Q: The target is a tetratricopeptide repeat-containing protein from Streptomyces: MYRALAVARAHAGGGGHAETLRARHGLGVSLGRLGRWEDALTEAREVWGLRCRTLGDEHPDTLVSRREIAVALGWLGRWEEALGEYRPVRESRERVLGAAHPATRTSRNDEAHCLEQLGRRAEAAELHRAGAELDDGAR

The starting design is a 63-residue minibinder: MIAEMVAKLKKAIASGDSEELSEVIDEALELFLELEDYDIDDPEYKEFISLLVEAIRVYEGNQ

In silico complex, binder last:
Amino acid sequence: MYRALAVARAHAGGGGHAETLRARHGLGVSLGRLGRWEDALTEAREVWGLRCRTLGDEHPDTLVSRREIAVALGWLGRWEEALGEYRPVRESRERVLGAAHPATRTSRNDEAHCLEQLGRRAEAAELHRAGAELDDGAR
Amino acid sequence: MIAEMVAKLKKAIASGDSEELSEVIDEALELFLELEDYDIDDPEYKEFISLLVEAIRVYEGNQ
């Protein structure tokens, strides 16, 4: 069982369910590539929940899993819910990795895209301006 | 081998036995990791993914 396998590996390595969670993450990505976005969303939520418990809410892998929830919600047309997941990921990445970090830049673009889909173009433009200023300052 | 794993998944789903499902799901996830560059449009791969998802859903529904 993948729970038993994950427990055995966590015991041996102390890092939780890493291999099992990596596999289920990949399964969710494959489901999305197959157009099965409801199944992809289900997998992403399960992996995110397990990573929160084993790695903590702001661990880089946990944030990747949370982002996958937002991606699936966007493909399902559930943009307000997607924003509710994208924004916390960007905020966490800013705190943990810094505003100029490539992953934080990705999250800022994700959030802006989401806002554009919701018709909130002024808020999206503000995120784009902030990103542009960080790119200039990073020199 | 995808064909062999597909057969195991089908058998475990039909039985509905939680221990058998758990063991086969663990094996299938290990195989899945080995297939990361596999052709996503291959019918055998698609069947494997569908059965793996079904097995997980049946297992979780038993818990």

How does it sit on the target?

A: All the structures and binding outcomes here are computed, and none is measured. The binder leans on its second and third helices. Its L29, F32, L33, I49, L52 and V53 cover a largely nonpolar patch around target A23, L27 and L31. Binder R57 forms salt bridges with target D39 and E43, while binder E60 pairs with target R24 and lies near target E46.

Q: What does the first step, D26E/I56L in the binder, do?

A: It is predicted to boost binding. On helix 2, D26 rests against target M1, whereas the longer glutamate hydrogen-bonds to target T20. On helix 3, I56 only grazes the target, while leucine settles against target R24. The binder shifts, and its Y59 leaves target Y2. Either change could be responsible, and both carry forward.

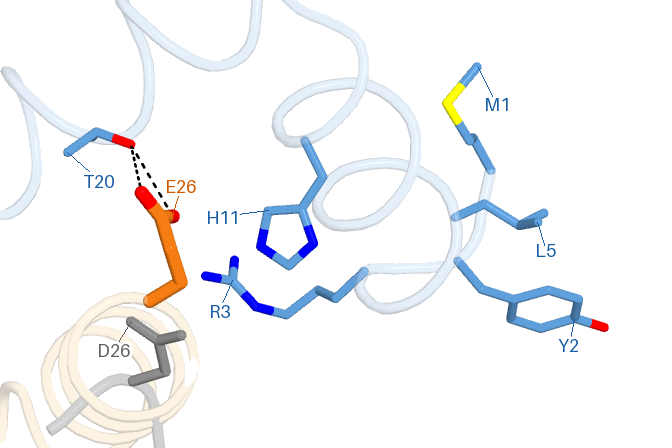
D26E near target M1 and T20, with the old side chain gray, the new one orange and target residues blue. Each close-up shows one of several predicted models, with close polar atoms joined by dashes; the description keeps to bonds found in a majority of the models.

Q: Building on that, what about I49L/L52F in helix 3?

A: A large predicted loss. I49 sits against target L27 and L31, but leucine only skims that area, suggesting that shape matters as well as hydrophobicity. F52 keeps the contact with target L27, though its bulk may contribute to the loss. Neither change stays.

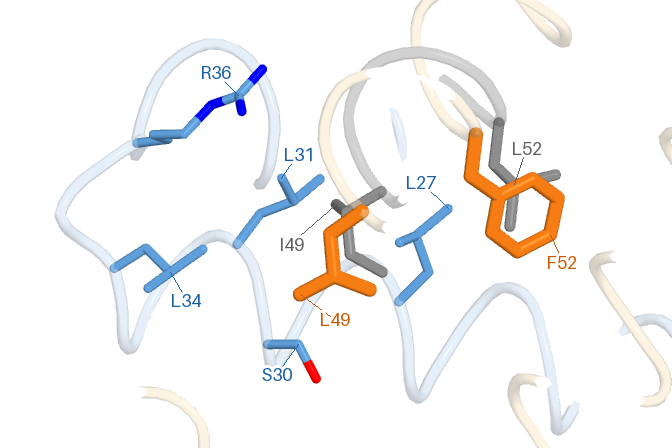
I49L/L52F beside target L27, L31 and L34.

Q: And L33Q/R57F?

A: Binding is predicted to diminish sharply, so the pair is dropped. The variant has no reliable placement, leaving only the old contacts as clues. Glutamine puts a polar group where L33 meets target A23, and phenylalanine cannot replace R57's salt bridges to target D39 and E43.

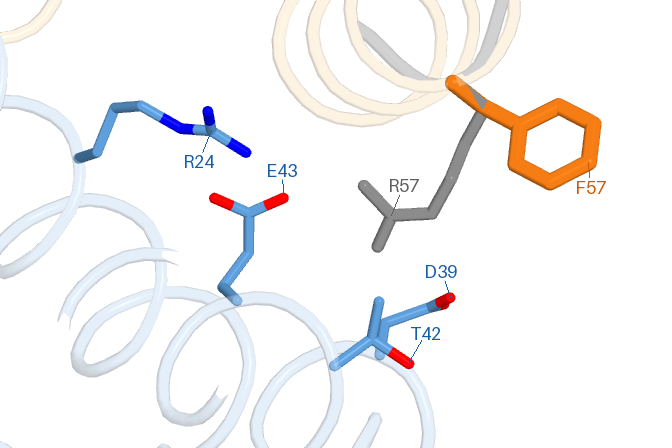
R57F, overlaid on the earlier design's pose, with target D39, T42 and E43.

Q: How does L52F/L56A fare?

A: It brings a large predicted loss and is set aside. How this variant docks is uncertain. Alanine may be too short to reach target R24 as L56 does, and a rigid ring at 52 may fit target L27 less well than leucine.

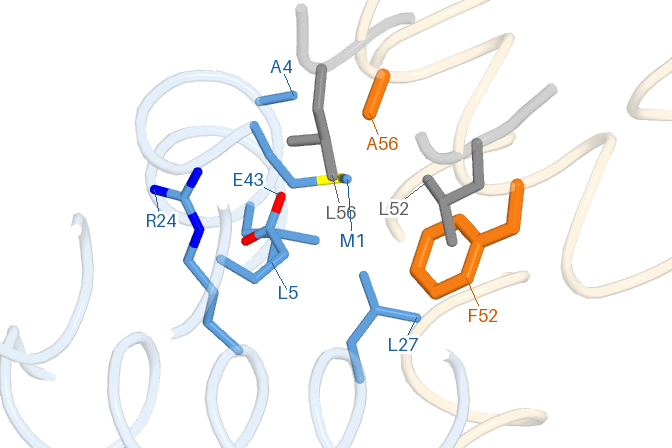
L52F/L56A near target R24, L27 and E43.

Q: What happens with L56I/R57T?

A: This is predicted to diminish binding greatly, with no dependable pose. Isoleucine may give up leucine's contact with target R24, and threonine lacks the charge and reach to pair with target D39 and E43. The best design so far stands.

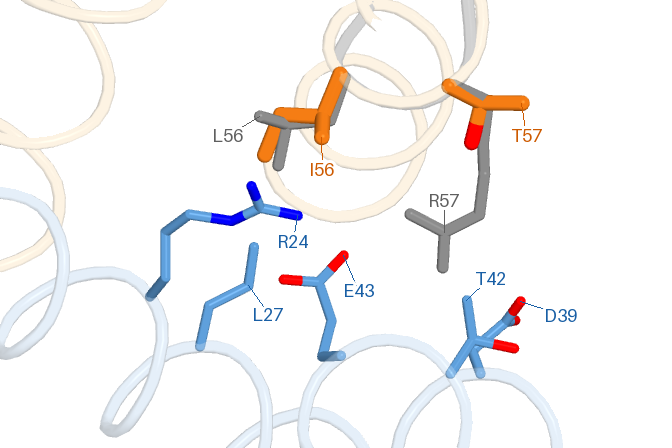
L56I/R57T, placed on the earlier design's pose, with target R24, D39 and E43.

Q: What comes of E30D/V53I?

A: A large predicted loss, so neither is kept. Shortening E30 on helix 2 removes a faint contact with target A4. On helix 3, V53 touches target L31, and isoleucine also reaches target L27 and E43. However, the binder shifts and its L56 leaves target R24, so the extra bulk may disturb the wider fit.

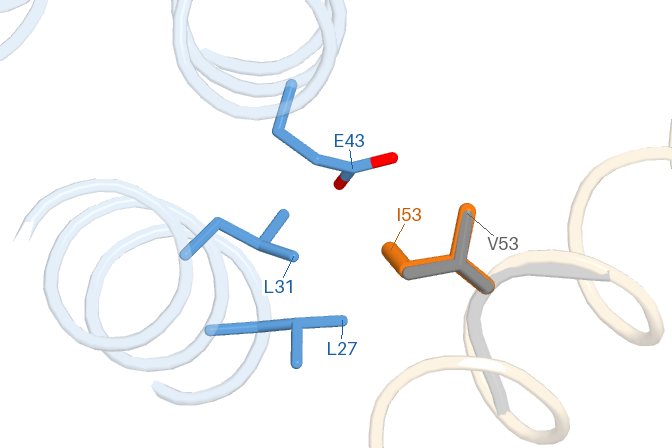
V53I with target L27, L31 and E43, the old binder overlaid on the new pose.

Q: And L33F/K46L?

A: The pair is predicted to diminish binding steeply and is discarded. L33 lies against target A23, and K46 against target L34. A ring might crowd the first site, or leucine fall short of the second, but the new arrangement is too uncertain to tell.

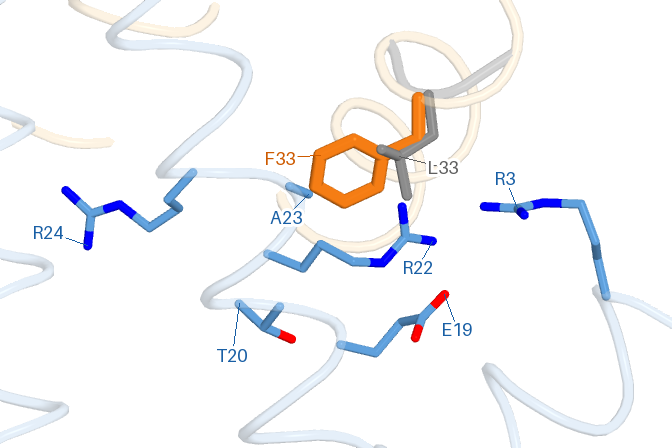
L33F, set on the earlier design's pose, near target T20, R22 and A23.

Q: What does E26H/I49W do?

A: It gives a large predicted loss and goes no further. No trustworthy pose emerges. Tryptophan is plausibly too big for I49's place against target L27 and L31, and histidine may not preserve E26's hydrogen bond to target T20.

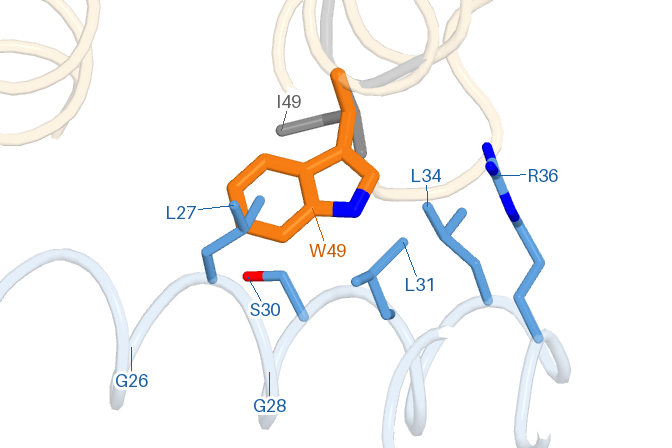
I49W, superimposed on the earlier design's pose, among target L27, L31 and L34.

Q: How about Y45M/R57S, both in helix 3?

A: A predicted loss, so the best design so far holds. Methionine lacks the hydroxyl that Y45 offers to target S30, and serine gives up the salt bridges to target D39 and E43. The binder moves and its Y38 hydrogen-bonds to target S30 instead, apparently without making up the difference.

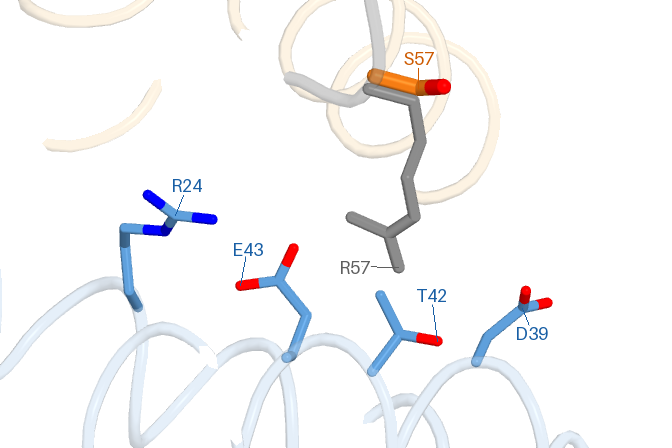
R57S with target R24, D39, T42 and E43.

Q: And M1S/E60K?

A: A predicted gain. Near the end of helix 3, E60 pairs with target R24 but sits close to the like charge of target E46. In a shifted pose, lysine lies against that glutamate and forms a salt bridge with it. Turning repulsion into attraction is the likely explanation, since binder position 1 makes no lasting contact either way, though the changes are not tested separately. Both join the best design so far.

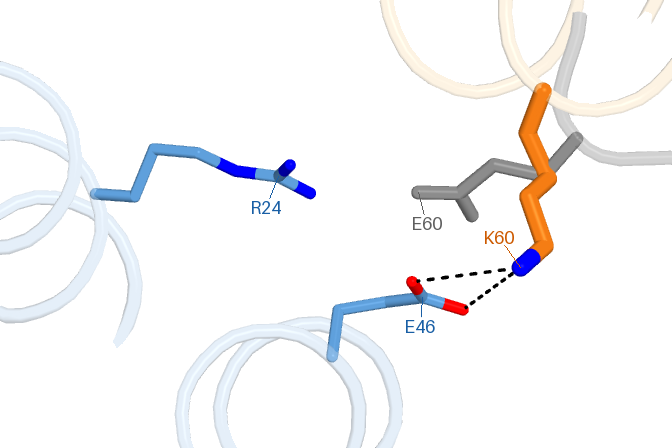
E60K with target R24 and E46.

Q: From there, what does I40E/R57M do?

A: It is predicted to diminish binding markedly and is not kept. I40, in the loop before helix 3, touches target R33 and L34, while glutamate retains only the arginine contact. Methionine at 57 loses the salt bridges and finds no steady partner, suggesting that length without charge is not enough.

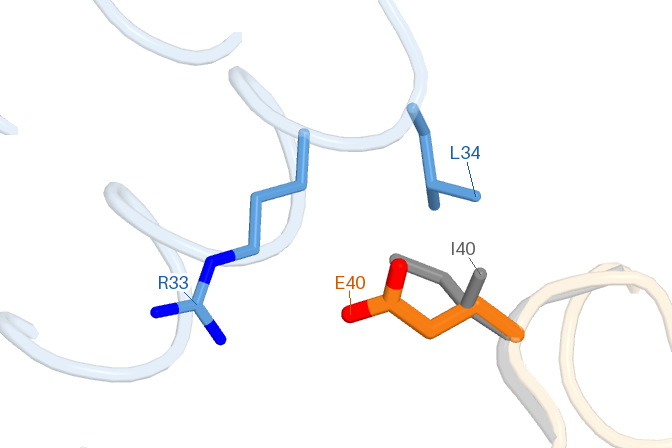
I40E beside target R33 and L34, the old binder superimposed on the new pose.

Q: What about F32I/K46R?

A: The result is a large predicted loss, and both are dropped. F32 on helix 2 spans target G26, L27 and S30, and the smaller isoleucine misses the serine. Arginine at 46 still meets target L34. As the binder shifts, L56 and K60 lose their packing, so the ring may help seat the whole interface.

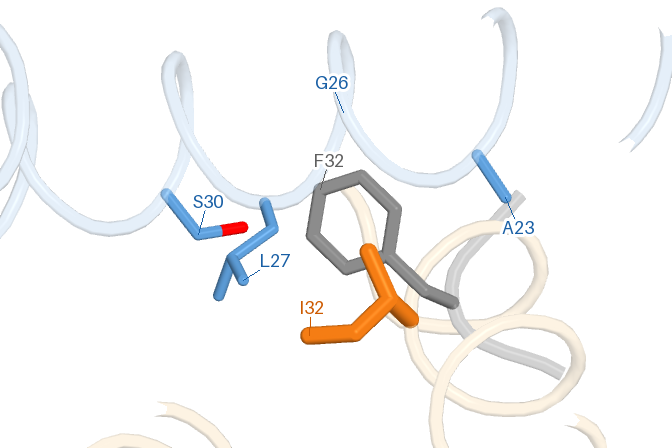
F32I against target G26, L27 and S30.

Q: And E23K/E26R in helix 2?

A: Predicted binding is essentially unchanged, so the pair is not adopted. Position 23 has no stable target contact in either form. Arginine at 26 loses the hydrogen bond to target T20, while binder L33 and V53 pick up target E19 and L27, respectively. That bond may be dispensable, or the new contacts may compensate.

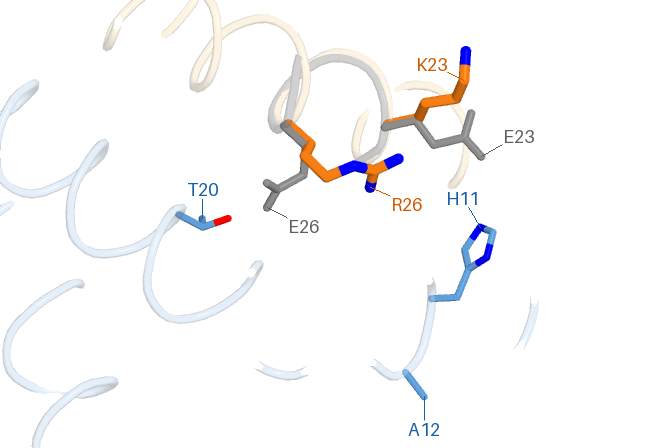
E23K/E26R near target H11, A12 and T20.

Q: How does Y45Q/S50Q turn out?

A: As a large predicted loss, leaving the best design so far in place. By now Y45 only brushes target S30, but S50 hydrogen-bonds to target R36, a bond the longer glutamine fails to keep. The binder also shifts, pulling I49 off target L27 and L31, which may be the greater cost.

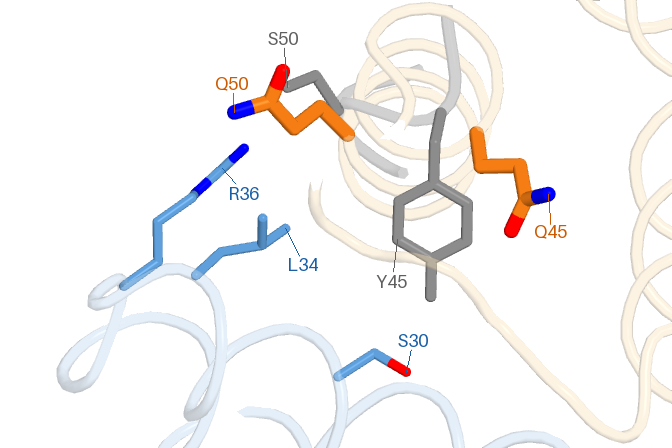
Y45Q/S50Q with target S30, L34 and R36.

Q: What follows from L33V/L52Y?

A: Binding is predicted to diminish greatly, and neither stays. With no convincing placement, the reasons are tentative: valine may not reach target A23 as L33 does, and tyrosine brings bulk and a hydroxyl to where L52 meets nonpolar target L27.

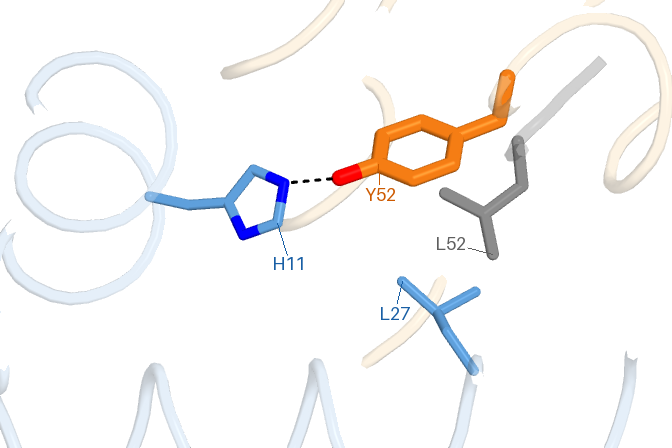
L52Y near target H11 and L27.

Q: And S22A/L29R in helix 2?

A: This step is rejected with a large predicted loss, and its pose is unresolved. S22 has no steady contact in the best design so far, whereas L29 nestles against target A23 and R24. Placing a positive charge beside that target arginine seems the likelier problem.

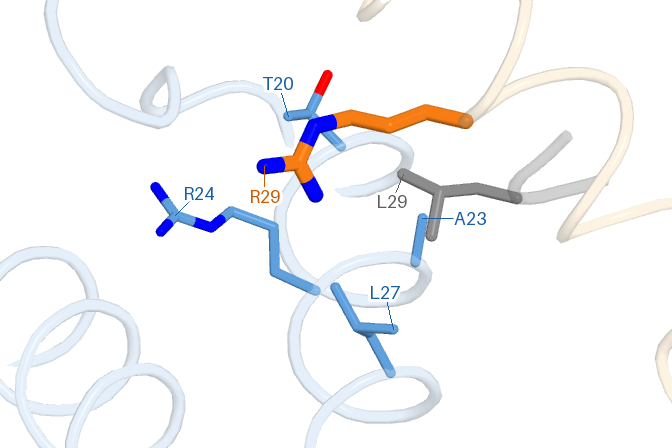
L29R among target A23, R24 and L27.

Q: What does reverting with E26D/L56I do?

A: It is predicted to diminish binding sharply, so E26 and L56 remain. In a shifted pose, aspartate trades target T20 for a salt bridge with target R9, and isoleucine makes only glancing contact with target R24. This agrees with the first step, again without separating the two positions.

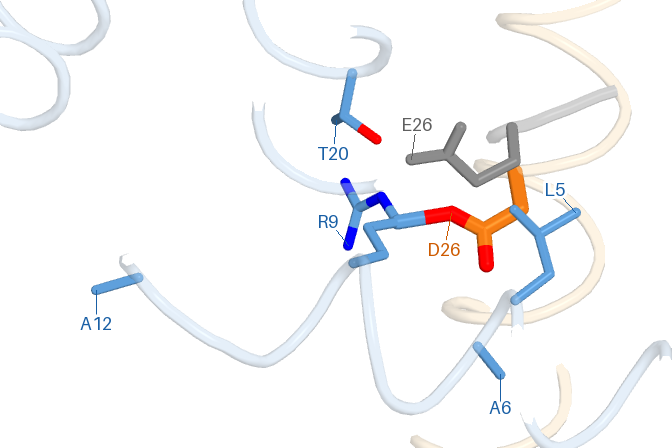
E26D with target R9, A12 and T20.

Q: And E26D/R57S?

A: That gives a large predicted loss and is also left behind. The binder moves, and aspartate hydrogen-bonds to the backbone of target A12 instead of to target T20. Serine at 57 leaves target D39 and E43 unpaired by that position, and new contacts around target A12 and G13 do not appear to compensate.

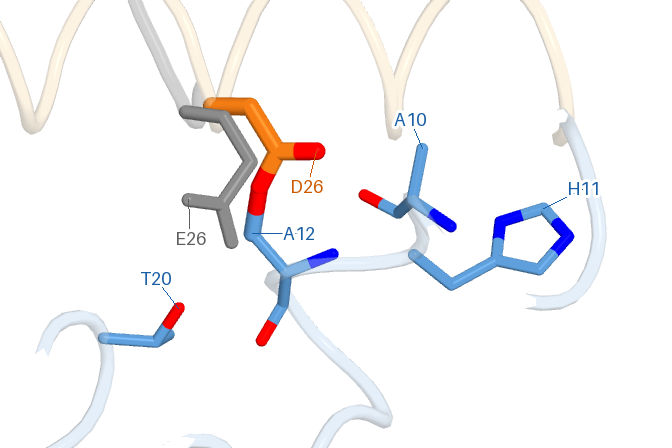
E26D near target H11, A12 and T20.

Q: What about I49F/Q63I?

A: The pair is predicted to diminish binding heavily and is not retained. Phenylalanine keeps target L27 but exchanges target L31 for S30 as the pose shifts. Position 63, at the binder's tail, has no steady contact either way, so a poor fit at 49 is the more plausible cause.

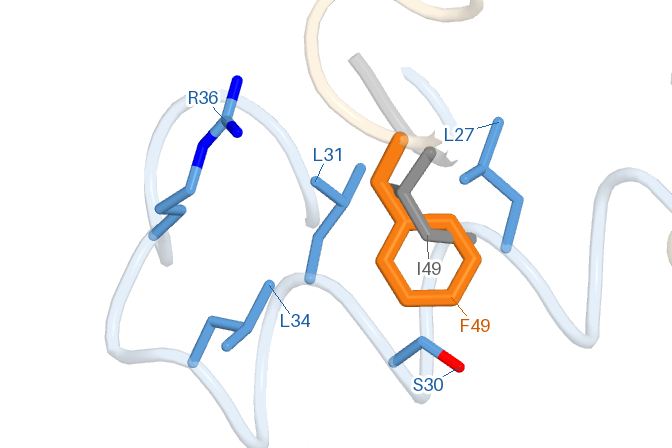
I49F beside target L27, S30 and L31.

Q: Which design comes out best overall?

A: The one carrying M1S/D26E/I56L/E60K, with a large predicted gain over the start and a confidently modelled interface: SIAEMVAKLKKAIASGDSEELSEVIEEALELFLELEDYDIDDPEYKEFISLLVEALRVYKGNQ

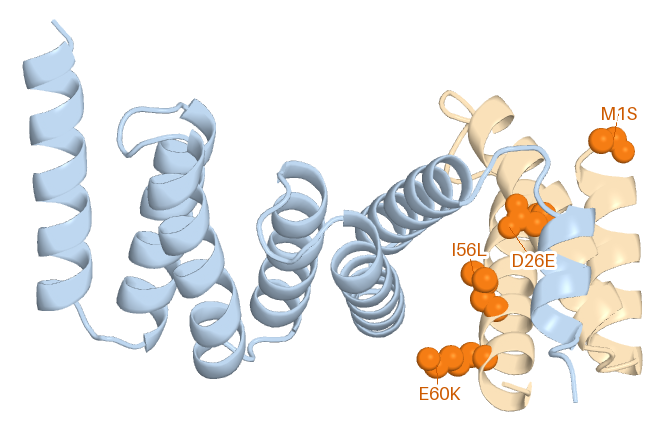
The final complex, with the target pale blue, the binder pale orange and side chains that differ from the start as orange spheres.

Q: So what does this target want from a binder?

A: The predictions favor a closely fitted nonpolar center: binder L29 and L33 against target A23, the F32 ring across target G26, L27 and S30, and aliphatic I49, L52 and V53 over target L27 and L31. Binder L56 rests on target R24, while I40 and K46 cover target L34.

Around that center, they favor positive side chains facing the target's acids, with R57 at target D39 and E43 and K60 at target E46. A small polar S50 hydrogen-bonds to target R36. Binder E26 reaches target T20, though that bond looks more negotiable.

Because the changes come in pairs, lessons about single positions remain inferences. Still, the predictions argue against removing the charge at 57, putting aromatic rings at 49 or 52, shrinking F32, adding a charge at 29, or replacing the leucines at 33 and 56. Even swaps between leucine and isoleucine deserve caution on this surface.